Designing a minibinder for thymidylate kinase

How can a small helical protein settle onto a surface where charged side chains crowd against greasy ones? The site on thymidylate kinase from Pseudomonadota mixes arginines and carboxylates with leucine, methionine and phenylalanine, and any polar group a binder covers there needs a partner to replace the water it loses. All structures and binding effects described here are computed, and none has been measured.

The target sequence is: MSRPGLFISFEGIDGAGKSSHVEGLAAAFRAQGRRVTVSREPGGTPLAEKLRALLLAERMDALTESLLIFAARRDHLRQVIEPALARGDVVLCDRFTDSTFAYQGAGRGFDHETLSILERMTNTAAAHKDGLLPEPELTLWFDLAPELAAERMAGAAHRPDRFEAQPVEFFRRVARGYADRAAAAPRRIVRIDAAQECHRVRQQLRDALVCKGWLAPMVTPQGGAQ

The starting binder, of 82 residues, is: MKEEDRKEIKKLLKELLEYIDNEDFEEAEKVFDELIDKVYELIENTDDKEEAPELQYLLVKYYDFFVYERNFGSSGRKRFFF

Here is the predicted structure of the unmutated complex.
Amino acid sequence: MSRPGLFISFEGIDGAGKSSHVEGLAAAFRAQGRRVTVSREPGGTPLAEKLRALLLAERMDALTESLLIFAARRDHLRQVIEPALARGDVVLCDRFTDSTFAYQGAGRGFDHETLSILERMTNTAAAHKDGLLPEPELTLWFDLAPELAAERMAGAAHRPDRFEAQPVEFFRRVARGYADRAAAAPRRIVRIDAAQECHRVRQQLRDALVCKGWLAPMVTPQGGAQ
Amino acid sequence: MKEEDRKEIKKLLKELLEYIDNEDFEEAEKVFDELIDKVYELIENTDDKEEAPELQYLLVKYYDFFVYERNFGSSGRKRFFF
């Protein structure tokens, strides 16, 4: 029996720990016989990786940055995500369109309506077709307090006592942007408390997927060890 | 931002990308630390209220880039401290 593809995205501010959980969920799906495609944005294709390098290396205004991000997203959708879903893969994607609204929109103050237009253009399967490119069926939002995210970033950079240099207000805007996205899409976006210990975060993630019917409950003997 | 600072950042980014392409993540991390230190120095020395937020965005962008490259730059899992 072929199983339909699943498109799952991972979102959150830097320092939230989401990347380490992508591989754990990939392993869980593979253990149940699913083929899994793990990817990330911006990136995931030869063209998108080149665009990612340009986004890093060049200074640019917010519109130019957004255009390049959506160009990379379009190529990634067409070359990787759409084909993987068509063959029944579970696609686990580290960042997607919610990141652009949170970071470029809320964080950098770029115009939300313009981002919405770019999203619609990017999702068009063809110029004159009714079809749309895939969107995530589930988004796992790793919610972390902006101050804690800044502390974790400062610690990694060995600069923990440079409070005035920390981008705390930027992270506050990004966190508000994610919260707004979640409020607008409560069936799609599931909040994960990223301040929890790693094993509790894993349990919360797994519970969300079990609730959707996409992962089986734990195969360990029953007995309330959970 | 002064031209000499812009050139230094561009040089460090080029070095970072080269080490990442070669999967030399130990050296990449050293260059990344140097890059981040330079951006912090620029934030601390600027009097321009409009420049400091843009420099802080560079911190976020460079940090996000390196975390993802460390985690997805090769076939194996990598630990990266937050």

Each variant is made from, and compared with, the best design so far, called the template. Swaps are always in the binder, and target residues are identified as such.

What happens with threonine in place of Tyr57, tyrosine in place of Leu59 and tryptophan in place of Phe72? Tyr57 hydrogen-bonds to target Glu65 and Gln104 and lies against its Arg108 and Phe170. Leu59 grazes target Met153 and Ala165, and Phe72 rests on target Arg40. Predicted binding is far weaker, and no reliable pose emerges. Losing the well-connected tyrosine is a plausible cause, but the three swaps cannot be separated.

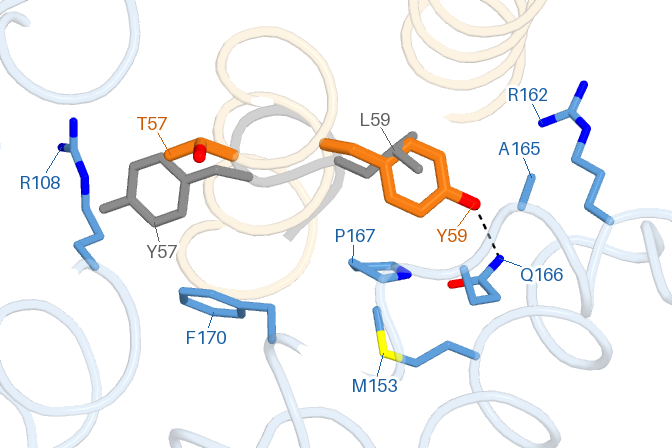
Thr57 and Tyr59 near target Arg108, Met153 and Phe170, with old side chains gray, new ones orange and target residues blue. These views use one predicted model apiece and draw its polar contacts as dashes; the text goes by what most predictions agree on, which may be fewer bonds.

What does valine do in place of Asp64, which forms a salt bridge with target Arg95 but also presses against the like charge of target Asp14? The variant is predicted to bind worse. Valine still touches Asp14, the salt bridge is gone, and the pose shifts. Pairing with the arginine seems to be worth more than relief from the repulsion.

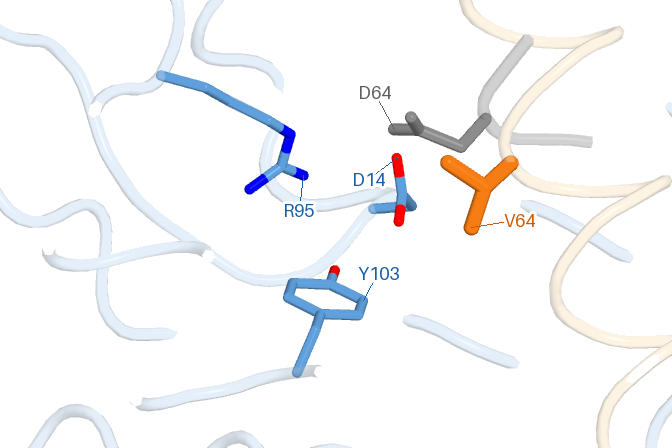
Valine in place of Asp64, with target Asp14, Arg95 and Tyr103.

How does the binder fare with arginine in place of Ile36, tryptophan in place of Phe72 and histidine in place of Phe81? Ile36 only brushes target Ala157, Phe72 leans on target Arg40, and Phe81 has no lasting contact. Predicted affinity increases, and this variant becomes the template. Arg36 hydrogen-bonds to the backbone of target Met153, while Trp72 lies against target Ser19, Val38 and Asp94 and hydrogen-bonds to that aspartate. His81 finds no steady partner. Either new hydrogen bond could help, though neither swap is isolated.

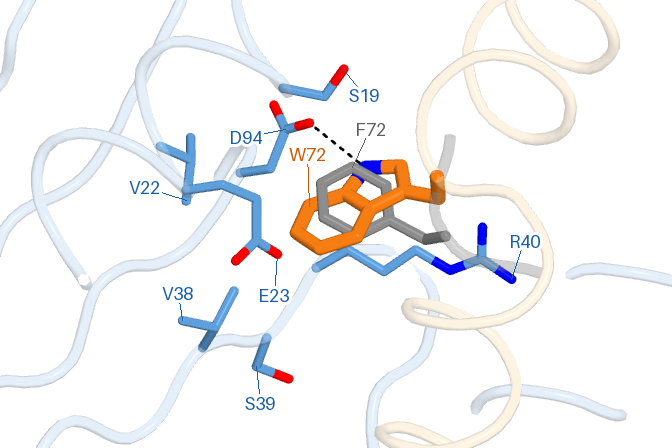
Tryptophan in place of Phe72, with target Ser19, Val38, Arg40 and Asp94.

What follows from phenylalanine in place of Tyr57, whose ring meets target Arg108 and Phe170 and whose hydroxyl bonds to target Glu65 and Gln104? Predicted binding is weaker. The ring keeps its packing, but both hydrogen bonds disappear. Since the residues differ only by the hydroxyl, that group probably matters, satisfying polar atoms the ring would otherwise just cover.

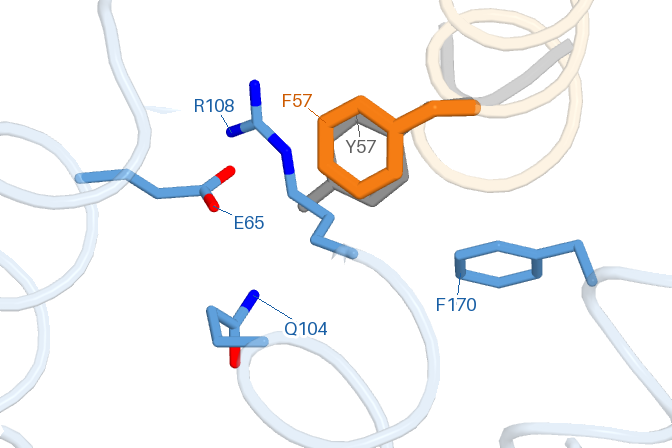
Phenylalanine in place of Tyr57, with target Glu65, Gln104, Arg108 and Phe170.

How does phenylalanine serve in place of Leu59, which in this template sits against target Met153? It gives a poorer predicted binder. The ring still reaches Met153, but binder Arg36 and Gln56 lose hydrogen bonds to the target backbone at Met153 and Ala165. A larger, stiffer side chain may nudge these neighbors out of position.

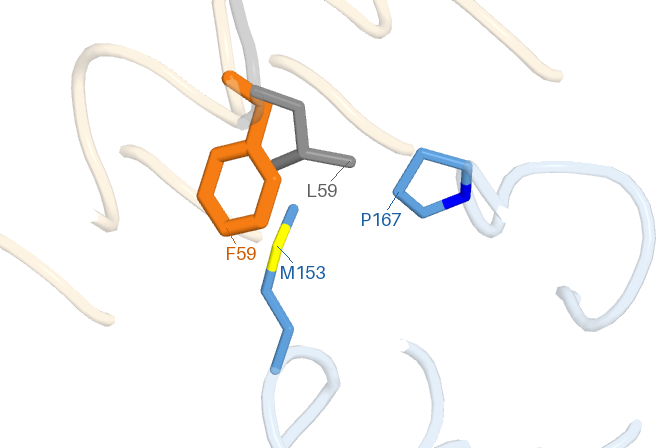
Phenylalanine in place of Leu59, with target Met153 and Pro167.

And histidine in place of Leu59, at the same contact with target Met153? Predicted affinity decreases. Histidine also touches the methionine, while binder Gln56 loses its bond to the backbone of target Gln166. With both a polar and a nonpolar ring doing worse, leucine's shape is the likely advantage.

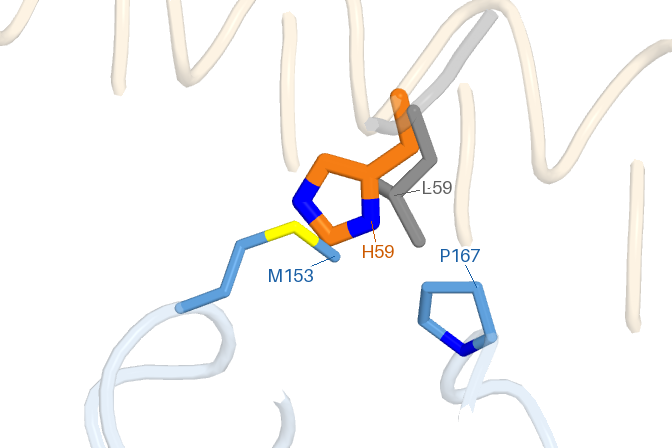
Histidine in place of Leu59, with target Met153 and Pro167.

What comes of serine in place of Phe82, the last residue of the binder, which lies on target Thr45 and Pro46? Predicted binding is about the same, and the template stays. Serine only skims Pro46, while binder His81 picks up a hydrogen bond to target Glu49. The tail may simply trade one contact for another.

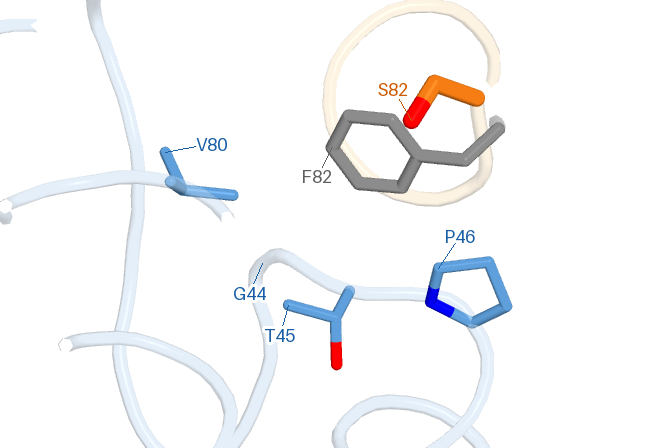
Serine in place of Phe82, with target Gly44, Thr45 and Pro46.

What is the effect of glutamate in place of Tyr68, whose ring rests against target Arg52, Asp94 and Arg95? The variant is predicted to bind better and takes over as the template. Glu68 forms salt bridges with both arginines, which apparently outweigh its closeness to target Asp14. The gain comes even though binder Trp72 loses its hydrogen bond to target Asp94.

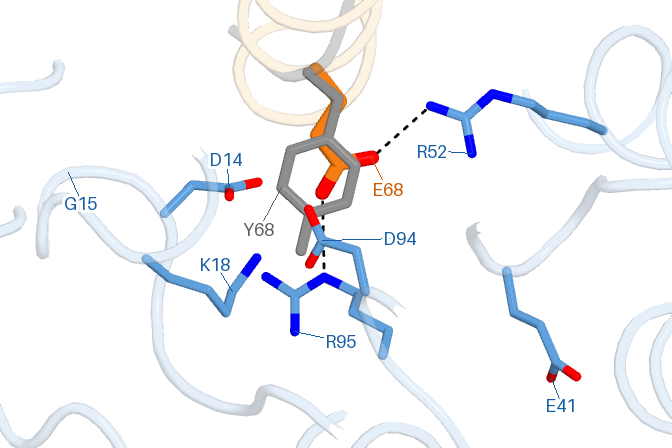
Glutamate in place of Tyr68, with target Asp14, Arg52, Asp94 and Arg95.

What changes with isoleucine in place of Leu13, which nestles against target Leu56 and Ala57? Predicted binding is weaker. Isoleucine hardly reaches Leu56, and binder Lys10 loses its salt bridge with target Glu58. The isomers are similarly greasy, so the likely trouble is that isoleucine branches nearer the backbone and fills this space less well.

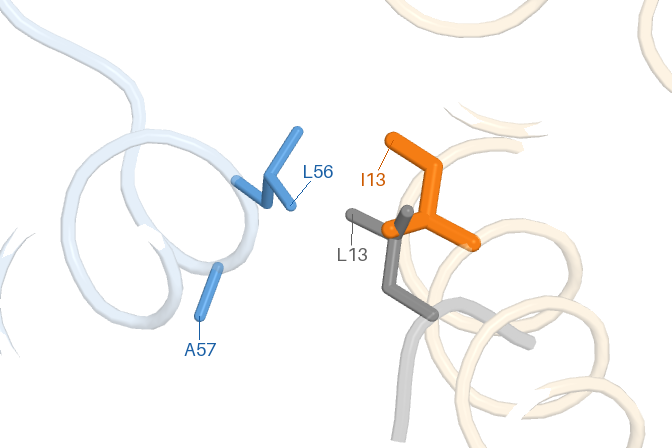
Isoleucine in place of Leu13, with target Leu56 and Ala57.

What about arginine in place of Ile43, which touches target Ala165? Predicted affinity is essentially unchanged, and the swap is not kept. Arginine lies along target Gln166 instead and finds no salt bridge. The position seems tolerant, perhaps because it is at the rim of the interface.

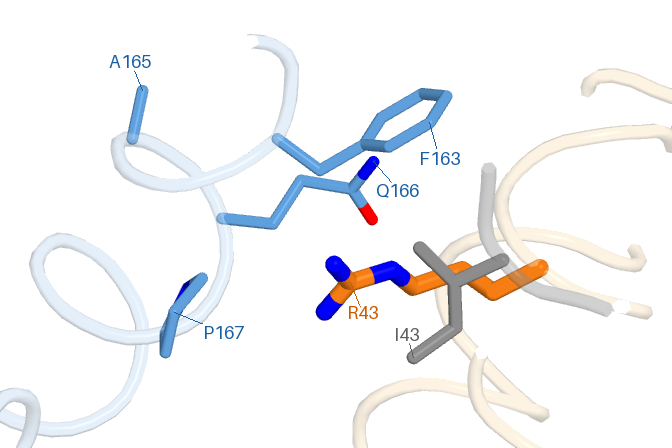
Arginine in place of Ile43, with target Ala165, Gln166 and Pro167.

What results from histidine in place of Ser75, phenylalanine in place of Arg77 and tyrosine in place of Phe80? Ser75 and Arg77 make no steady contact, while Phe80 touches target Ser39, Arg40, Gly44 and Glu49. Predicted binding is stronger, and all three swaps enter the template. His75 hydrogen-bonds to target Ser19 and Glu23, and Phe77 covers target Glu23 and Val38. Tyr80 bonds to the backbone of target Gly44 and lies along its Thr45, Pro46 and Glu49. The end of the third helix and the tail now engage more surface, which probably explains the gain, though each swap's share is unknown.

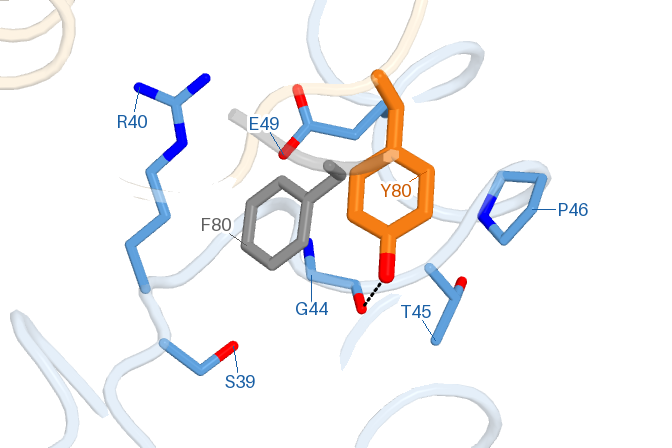
Tyrosine in place of Phe80, with target Gly44, Thr45, Pro46 and Glu49.

What happens with phenylalanine in place of Ile43, asparagine in place of Tyr57 and histidine in place of Phe65? Ile43 touches target Ala165, Tyr57 bonds to target Glu65 and Gln104, and Phe65 lies on target Arg52 and Leu56. This is a far poorer predicted binder, and it adopts a different pose. Asn57 and His65 have no steady partners, and Phe43 ends up on target Pro217. Giving up two central aromatic contacts at once may leave too little to hold the original arrangement.

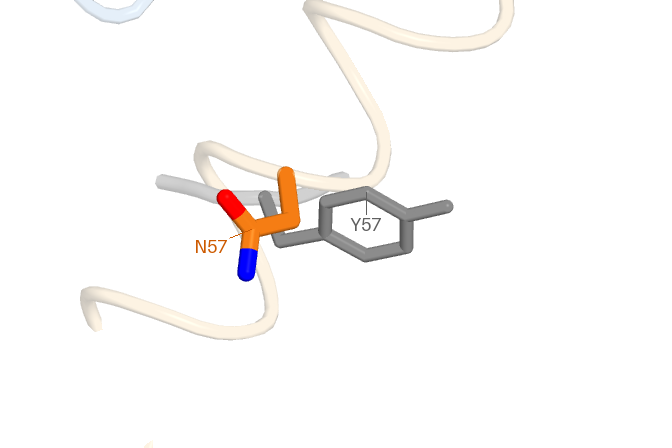
Asparagine in place of Tyr57, with the old binder laid onto the new pose and no target residue near enough to draw.

How do lysine in place of Tyr40, serine in place of Glu68 and phenylalanine in place of Tyr80 work together? Tyr40 lies on target Arg162 and Ala165 and bonds to its Gln166, Glu68 pairs with target Arg52 and Arg95, and Tyr80 bonds to target Gly44. Predicted affinity decreases. Lys40 makes only glancing contact, Ser68 offers hydrogen bonds to target Arg40 and Arg52 but no charge, and Phe80 has no lasting contact. Any of these losses could contribute.

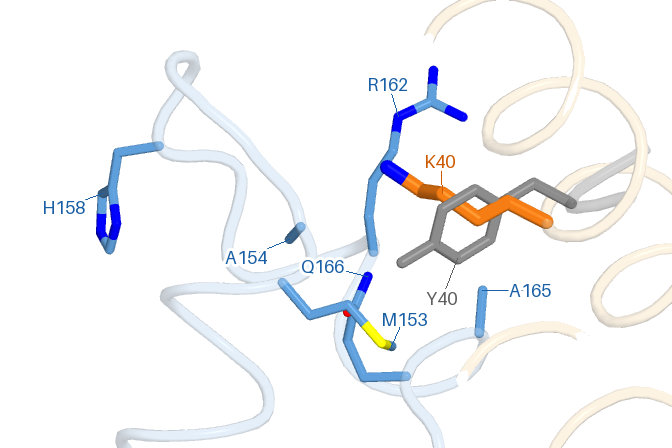
Lysine in place of Tyr40, with target Ala154, Arg162, Ala165 and Gln166.

What about asparagine in place of Leu17, glutamine in place of Glu44 and isoleucine in place of Tyr80? Leu17 meets target Ala53 and Leu56, Glu44 grazes target Asp161, Arg162 and Ala165, and Tyr80 lines the target stretch from Gly44 to Glu49. The variant is predicted to bind worse. Gln44 gains a hydrogen bond to the backbone of Asp161, but Asn17 scarcely reaches Leu56 and Ile80 holds no steady contact. The lost packing probably outweighs the new bond.

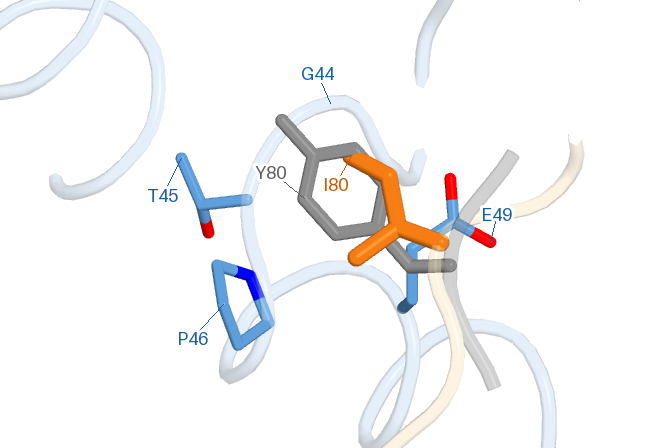
Isoleucine in place of Tyr80, with target Gly44, Thr45, Pro46 and Glu49.

What does lysine do in place of Arg36, which hydrogen-bonds to the backbone of target Met153? Predicted binding holds about level, so the template keeps its arginine. Lysine bonds to the backbone of neighboring target Ala154, suggesting that either long, positive side chain can serve here.

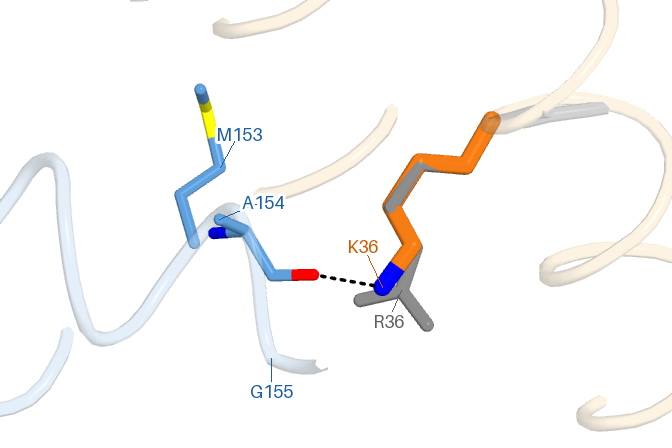
Lysine in place of Arg36, with target Met153, Ala154 and Gly155.

What follows from glycine in place of Tyr63, which lies across target Arg152 and Met153? Predicted binding is weaker. Glycine keeps only a trace of contact with Met153. The missing ring surface is the likely cost, and glycine may also loosen the helix.

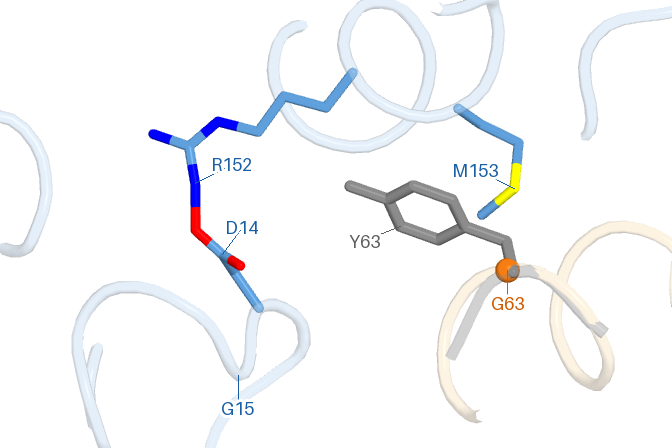
Glycine in place of Tyr63, with target Asp14, Arg152 and Met153.

How does the binder respond to tryptophan in place of Tyr40, phenylalanine in place of Glu69 and isoleucine in place of Phe77? Tyr40 bonds to target Gln166, Glu69 forms salt bridges with target Arg40 and Arg52, and Phe77 covers target Glu23 and Val38. Predicted affinity decreases sharply. Trp40 finds new packing and a hydrogen bond to target His158, but Phe69 only brushes Arg52 and Ile77 has no steady partner. Removing a carboxylate from between two arginines is a plausible cause, though it is not tested alone.

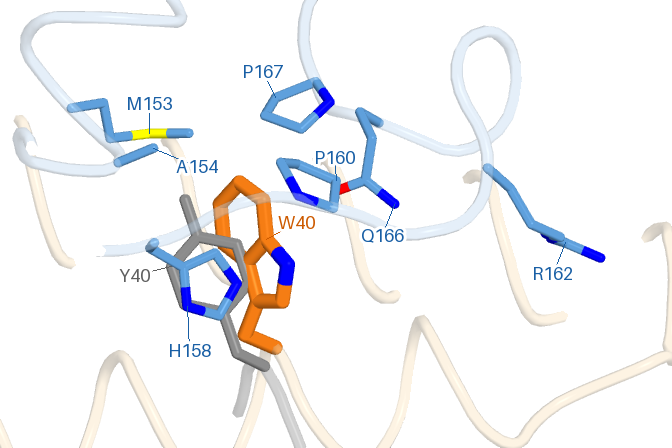
Tryptophan in place of Tyr40, with target Ala154, His158, Gln166 and Pro167.

What is the effect of isoleucine in place of Tyr63, the ring spanning target Arg152 and Met153? It makes a poorer predicted binder. Isoleucine keeps the methionine contact but not the arginine one. Together with the glycine variant, this suggests that the position needs the reach of a broad side chain.

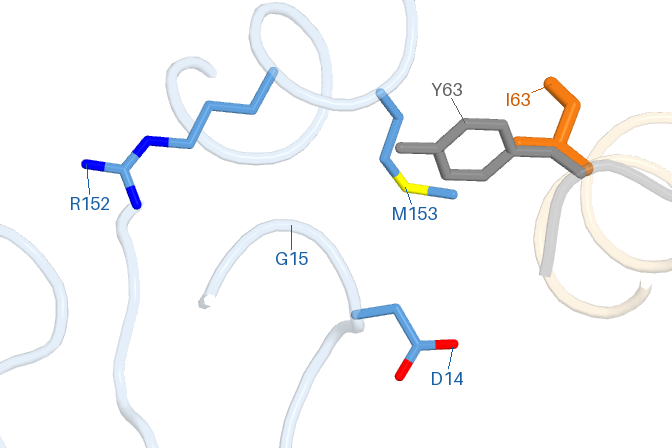
Isoleucine in place of Tyr63, with target Asp14, Arg152 and Met153.

The best design overall carries Arg36, Glu68, Trp72, His75, Phe77, Tyr80 and His81. It is predicted to bind far better than the starting binder, and its interface is modelled with confidence.

Its sequence is: MKEEDRKEIKKLLKELLEYIDNEDFEEAEKVFDELRDKVYELIENTDDKEEAPELQYLLVKYYDFFVEERNWGSHGFKRYHF

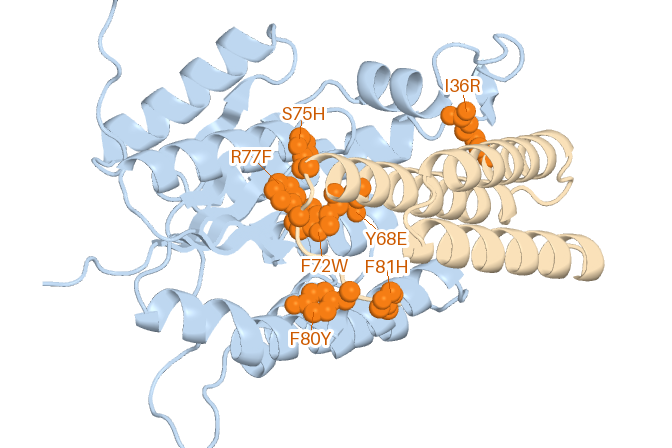
The final complex, with the target pale blue, the binder pale orange and the side chains that differ from the start as orange spheres.

What, then, does this target want? The predictions favor a third helix that carries most of the interface. Binder position 57 needs tyrosine, with its hydroxyl reaching target Glu65 and Gln104. Position 63 prefers a broad ring over target Arg152 and Met153, and position 59 prefers leucine to either ring tried. Carboxylates at binder positions 64 and 68, and probably 69, suit the cluster of target Arg40, Arg52 and Arg95, despite its nearby Asp14.

Around that core, the predictions favor leucine at binder position 13 against target Leu56. Evidence from grouped swaps also supports the binder's Leu17, Tyr40 and Phe65, a long positive residue at 36, and Trp72, His75, Phe77 and Tyr80 extending the contact surface. Binder positions 43 and 82 appear tolerant. The changes to avoid are stripping the hydroxyl from Tyr57, removing acids that face the target's arginines, shrinking Tyr63, and assuming that one greasy side chain can stand in for another of a different shape.